Q: The target is a transposase IS891/IS1136/IS1341 domain-containing protein.

Target sequence: MLIEISNGELVDKVSILEIKNKKIAQKEKRKNVEKEYTYLKKKMKIIGIRSQSKEYKNLFEINLKIWNLEDKIRQIEKKKNFGNEFINLARSIYFQNDKRAILKKQINIKTNSLFSEEKELPNYK

Starting nanobody, numbered sequentially along its chain: EVQLVESGGGLVQAGGSLRLSCAASGFISTLDIVGWYRQAPGKQRVVVASIFGETVTKYPDSVKGRFTISRDNAKNTVYLQMNSLKPEDTAVYYCAKDGDDGLGNNFHWGQGTQVTVSS

Folding the sequences together gives this model.
Amino acid sequence: MLIEISNGELVDKVSILEIKNKKIAQKEKRKNVEKEYTYLKKKMKIIGIRSQSKEYKNLFEINLKIWNLEDKIRQIEKKKNFGNEFINLARSIYFQNDKRAILKKQINIKTNSLFSEEKELPNYK
Amino acid sequence: EVQLVESGGGLVQAGGSLRLSCAASGFISTLDIVGWYRQAPGKQRVVVASIFGETVTKYPDSVKGRFTISRDNAKNTVYLQMNSLKPEDTAVYYCAKDGDDGLGNNFHWGQGTQVTVSS
């Protein structure tokens, strides 16, 4: 079954798969990740986004920050330490997720111009 | 380490305008959120504008339409244009950016600049 996803969602998913490929220790899980990564990376190239594109690098950096923050907060959760450090980490995760959503939206805007006749688009500030 | 220096505060009549500047000593990434905050006497510091990248801005309702945040990457400076000022806008205004890991307790803050709006 095929489903349509946004171009921003596609780039986001490829960046997360690259992080998983580097971080997951279990070999069988890495094989599955690499298979999906290779497939979706081809789709990303079709929309004009490559691994060296600024849009990809920005999204990868944000997703890596989120990955590291979630890893830290899980370690504190194991100790059941719900003080200021836990609160600060949780707030940081929300801030980074907001940036991630904005970057995905920007990719949607940019890549839609690649596939359509240009029309009057809203001016951006 | 990034240092932030605010300037442009002063005394202004109600209805007037001021432009605040936040000069950074180090690089501000387009992935950093930079904000303007204010603290009136006896009150907590609150956000009045924030910017992500060059164009993504947020404002609370109390200043929306009157305040505009912008940035000039060539000058490594963030601005707050304040129009239609009211006496309740009187506060110390601070510029801040989030850290690389986004932790709130790692925000980089300036020293502040006083804005006083007389009736």

A: All the structures and outcomes here are computed predictions, and none is an experimental measurement.

Q: How does the first round go, with D98Q in the binder's CDR3?

A: The swap is predicted to be tolerated, and the starting design remains the baseline. D98 forms a salt bridge with target K99, whereas the neutral glutamine only grazes target F95 and K125. The binder shifts, gaining salt bridges from its E54 and D100 to target K54 and K65, respectively, and a hydrogen bond from its T55 to target Q106. These may offset the lost charge pair.

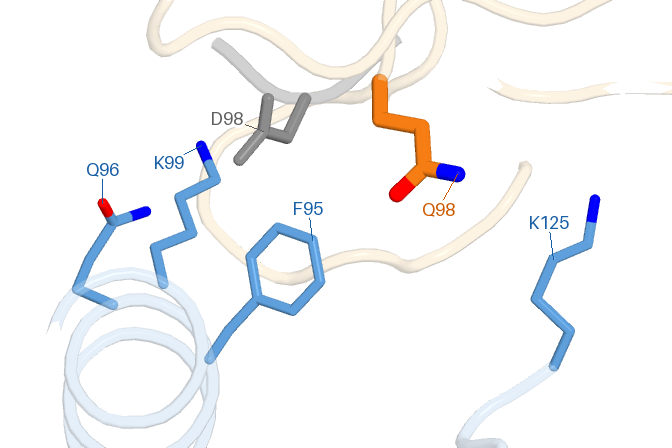
D98Q, with the old side chain in gray, the new one in orange, and target F95, Q96, K99 and K125 in blue. Each close-up shows one of several predicted models, with close polar atoms joined by dashes; the text follows the consensus of the predictions, so the two can differ.

Q: What about F52V, in CDR2?

A: It is predicted to be severely damaging, so F52 stays. The phenylalanine lies against target K99, I102 and L103, but with valine the binder has no reliable modelled placement. A short, branched side chain probably cannot cover this largely nonpolar stretch of helix as the ring does.

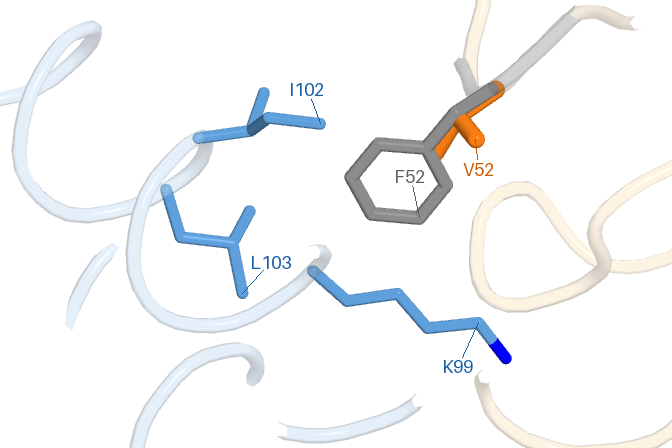
F52V, overlaid on the earlier design's pose, with target K99, I102 and L103.

Q: And D32N, in CDR1?

A: This one is predicted to be advantageous and becomes the baseline. Aspartate and asparagine both make only glancing contact with target K99. The swap removes a negative charge and the binder shifts position, but the contacts do not explain the gain.

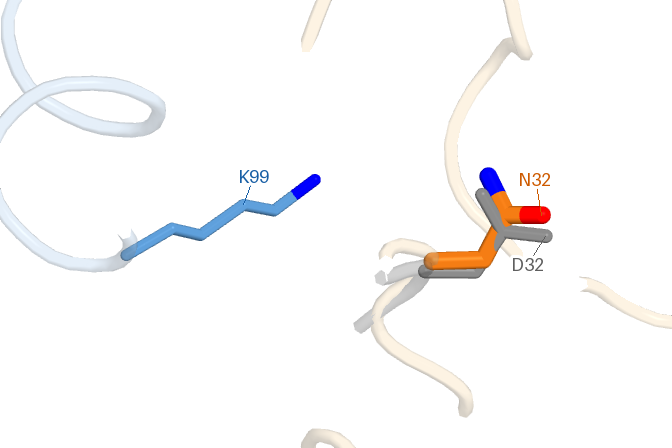
D32N beside target K99.

Q: What happens with G53L, in CDR2?

A: Leucine is predicted to be advantageous, and it joins N32 in the baseline. Glycine has no consistent contact with the target, while leucine rests on target L103. It plausibly extends the hydrophobic patch formed by its binder neighbor F52.

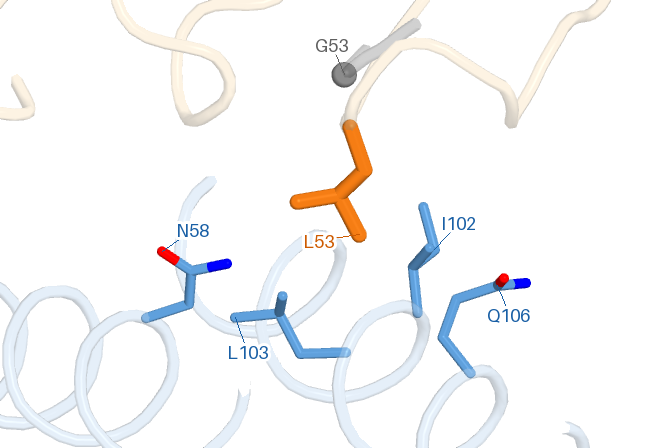
G53L with target N58, I102, L103 and Q106.

Q: How does L53W compare at the same position?

A: That swap is predicted to be damaging, and the baseline keeps leucine. Tryptophan still meets target L103 and also reaches target K54. Touching more residues need not mean a better fit, and the bulky, rigid indole may be awkward to accommodate here.

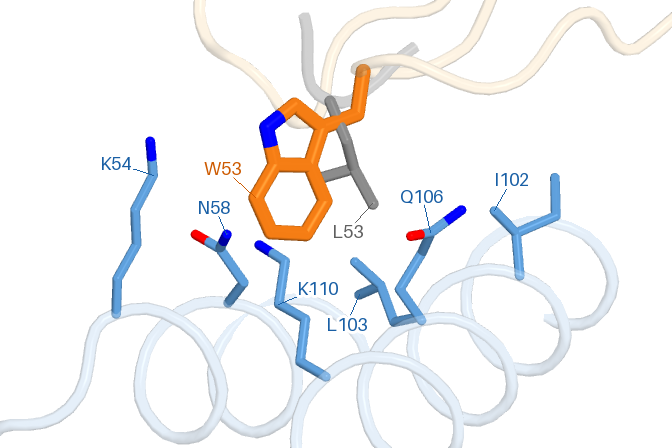
L53W among target K54, N58, I102, L103, Q106 and K110.

Q: What does F52Q do next door?

A: It is predicted to be highly damaging and is not kept. Where phenylalanine covers target K99, I102 and L103, glutamine leaves the binder without a convincing docked arrangement. Since neither a small hydrophobic residue nor a longer polar one substitutes, the site seems to need a broad nonpolar surface.

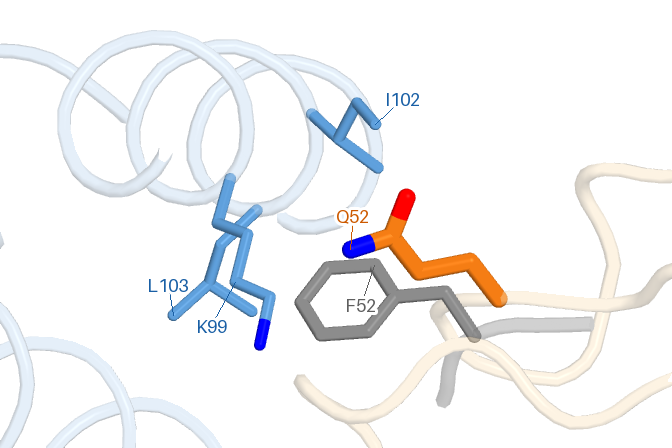
F52Q with target K99, I102 and L103.

Q: And a round with L53N?

A: Asparagine is predicted to be tolerated, with no gain to displace leucine. It preserves the contact with target L103 and adds hydrogen bonds to target N58 and Q106. The position appears to border both nonpolar and polar surface, so an amide of roughly leucine's size may repay the cost of shedding water through those bonds.

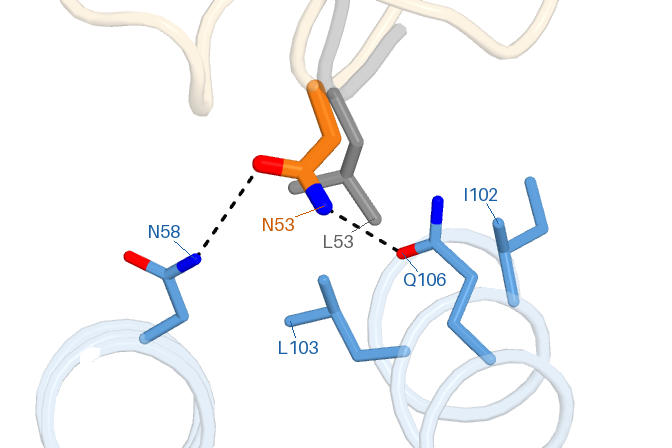
L53N near target N58, I102, L103 and Q106.

Q: What comes of T55D, also in CDR2?

A: The swap is predicted to be tolerated, leaving the baseline as it is. Neither threonine nor aspartate holds a lasting contact with the target, which probably explains why the added charge matters little.

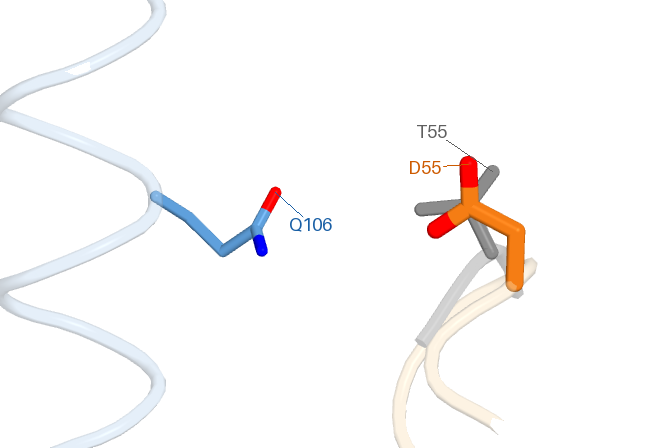
T55D and target Q106.

Q: How does I33N, in CDR1, fare?

A: It too is predicted to be tolerated, though I33 is retained. In this baseline, isoleucine leans on target F95 and K99, while asparagine merely brushes K99. Losing that packing without a clear penalty suggests that it is a secondary part of the interface.

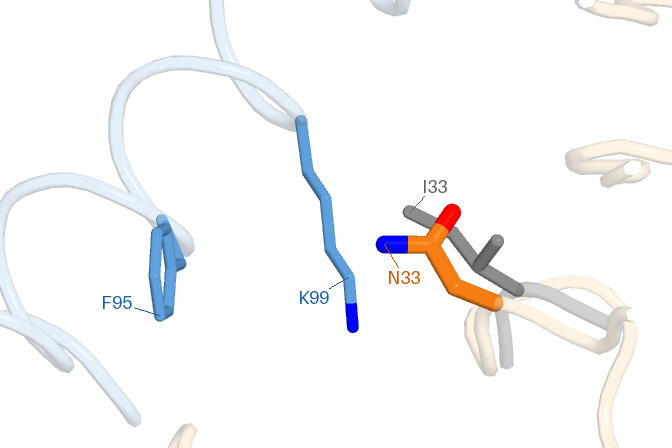
I33N beside target F95 and K99.

Q: What about T55S?

A: Serine is predicted to be tolerated, about level with the baseline, which keeps threonine. The swap removes a methyl group from a residue that does not steadily engage the target before or after. Together with T55D, this suggests a permissive position.

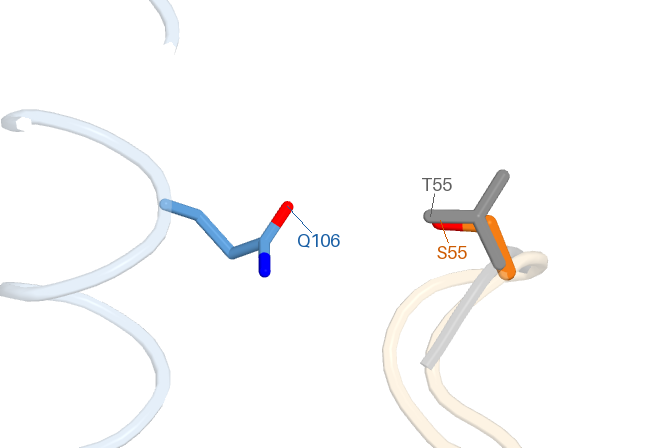
T55S and target Q106.

Q: And L53F?

A: This round's swap is predicted to be damaging, so leucine stays. Phenylalanine keeps the contact with target L103 and adds one with target Q106. With both tryptophan and phenylalanine behind leucine, and asparagine level with it, size and shape seem to matter more here than hydrophobicity.

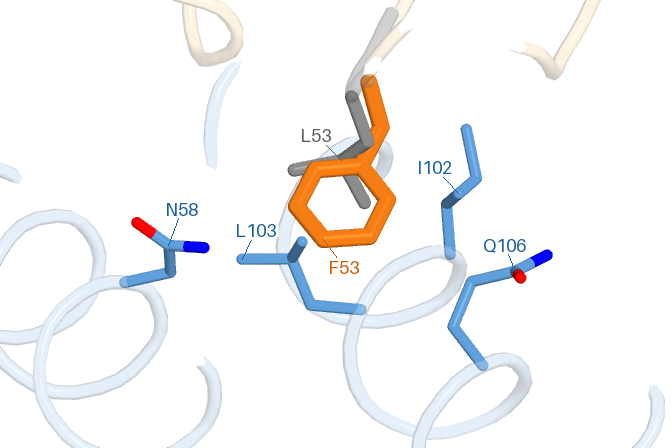
L53F with target N58, I102, L103 and Q106.

Q: The binder has its own L103, in CDR3. What does L103F do there?

A: It is predicted to be tolerated and is not carried forward. The leucine skims target L69, L89 and S92, whereas phenylalanine settles against target N88 and L89. The closer packing brings no clear benefit, for reasons the contacts do not reveal.

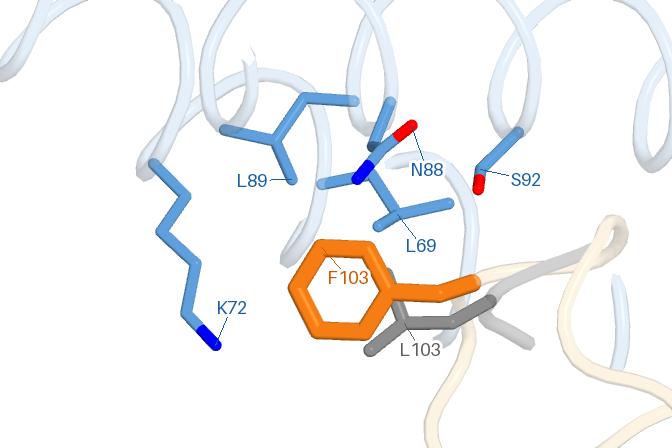
Binder L103F with target L69, K72, N88, L89 and S92.

Q: What if CDR3 takes D98E, G104V and N106D together?

A: The combination is predicted to be advantageous, and all three swaps enter the baseline. E98 keeps the salt bridge to target K99 but gives up the packing that D98 has on target F95. V104 retains glycine's backbone hydrogen bond to target S92 and adds packing against target N88, R91, S92 and F95. Position 106 has no stable contact as either residue. Elsewhere, binder N32 gains a hydrogen bond to target K65.

Valine covering helix surface that glycine leaves open is a plausible explanation, but the swaps arrive together and none can be credited alone.

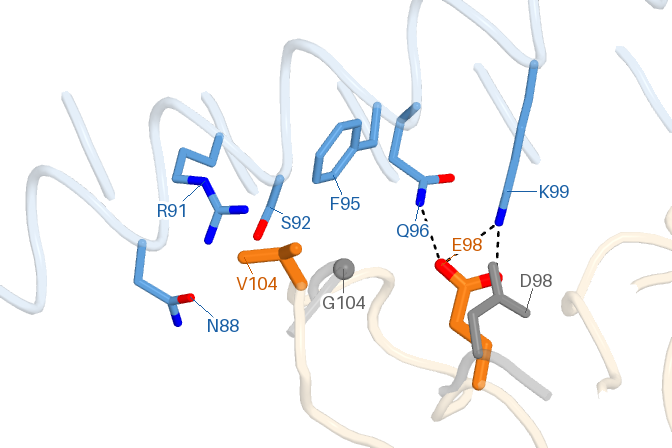
G104V and D98E with target N88, R91, S92, F95, Q96 and K99.

Q: How does G102I do in the same loop?

A: Isoleucine is predicted to be tolerated, and the baseline is unchanged. Glycine only lightly touches target L69, S92 and Q96, while isoleucine sits against target K65 and L69 and makes a backbone hydrogen bond to S92. Binder V56 also reaches target Q106, and binder N105 hydrogen-bonds to target S92 and the backbone of N88. In exchange, binder N32 and D100 lose their hydrogen bonds to target K65, and binder L103 comes off target L69. The gains and losses appear to cancel.

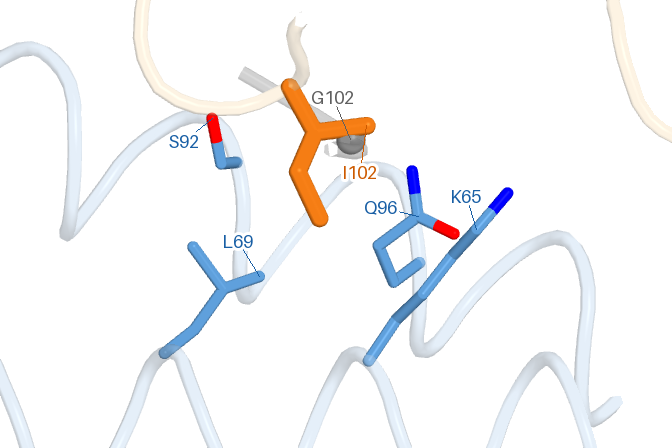
G102I among target K65, L69, S92 and Q96.

Q: What is the outcome for L31Q, in CDR1?

A: It is predicted to be strongly damaging, and L31 stays. Leucine nestles among target N58, E61, I62 and L103, with a backbone hydrogen bond to target K99. Glutamine keeps that bond and the packing on E61 and I62, but loses N58 and L103. Its new hydrogen bond to E61 does not compensate, even with a salt bridge gained between binder E54 and target K54. The likely problem is a polar amide in a spot suited to burying hydrocarbon.

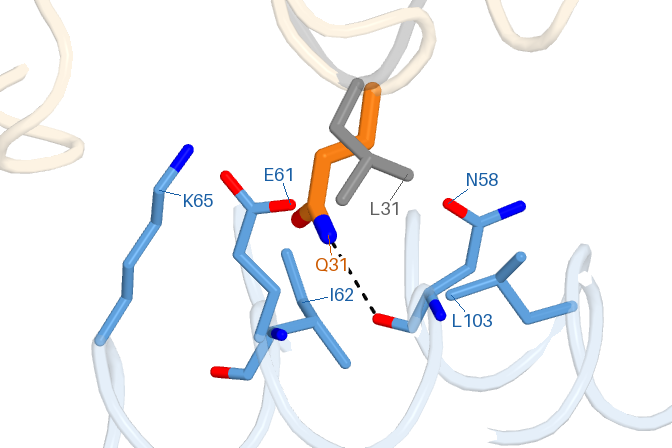
L31Q with target N58, E61, I62, K65 and L103.

Q: And L53Y and K58L in CDR2, combined with V104H in CDR3?

A: Together they are predicted to be very damaging, and none is kept. Y53 adds target Q106 to leucine's contact with target L103. Binder K58 faintly touches target N123, while L58 has no persistent partner. H104 keeps the backbone bond to target S92 and the packing on target R91 and F95, and it hydrogen-bonds to R91, but loses valine's packing on N88 and S92. The other aromatic swaps at 53 make tyrosine a suspect, although this round cannot apportion the blame.

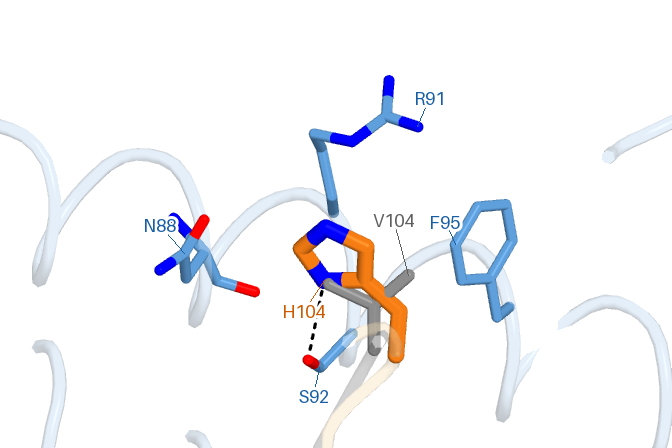
V104H beside target N88, R91, S92 and F95.

Q: Which design comes out best overall?

A: The one carrying D32N, G53L, D98E, G104V and N106D. It is predicted to be far better than the start, with moderate confidence in its modelled interface.

Its sequence: EVQLVESGGGLVQAGGSLRLSCAASGFISTLNIVGWYRQAPGKQRVVVASIFLETVTKYPDSVKGRFTISRDNAKNTVYLQMNSLKPEDTAVYYCAKEGDDGLVNDFHWGQGTQVTVSS

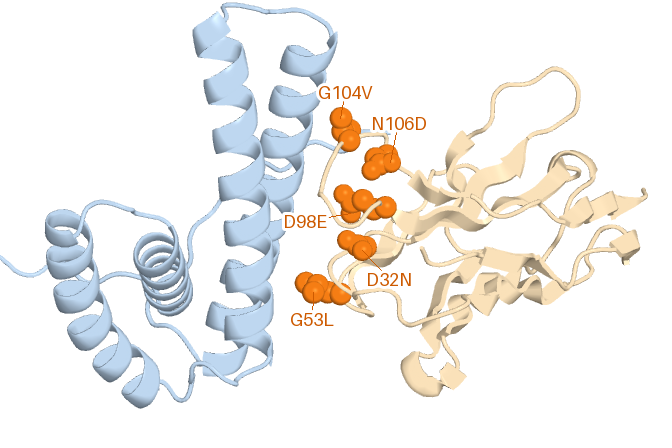
The whole final complex, with the target in pale blue, the binder in pale orange, and side chains that differ from the start as orange spheres.

Q: So what does this target want from a binder?

A: The predictions favor well-fitted nonpolar side chains on a mostly helical site. The clearest anchors are binder L31, against target N58, E61, I62 and L103, and binder F52, against target K99 and I102. Beside them, position 53 favors a medium-sized residue on target L103, with leucine and asparagine doing about equally well. Binder I33 and V56 add packing on target K99 and I102, respectively.

The favored CDR3 has V104 against the target helix from N88 to F95 and E98 paired with target K99, though these are supported only as a set with D106. In CDR1, position 32 favors asparagine over aspartate, and in the best design both N32 and the backbone of binder D100 hydrogen-bond to target K65. Binder positions 33, 55, 102 and 103 accept the swaps tried without improving.

The predictions argue against making position 31 polar, replacing the ring at 52 with a small or polar side chain, and putting a bulky aromatic at 53. They favor preserving the hydrophobic anchors over trading them for extra hydrogen bonds or salt bridges.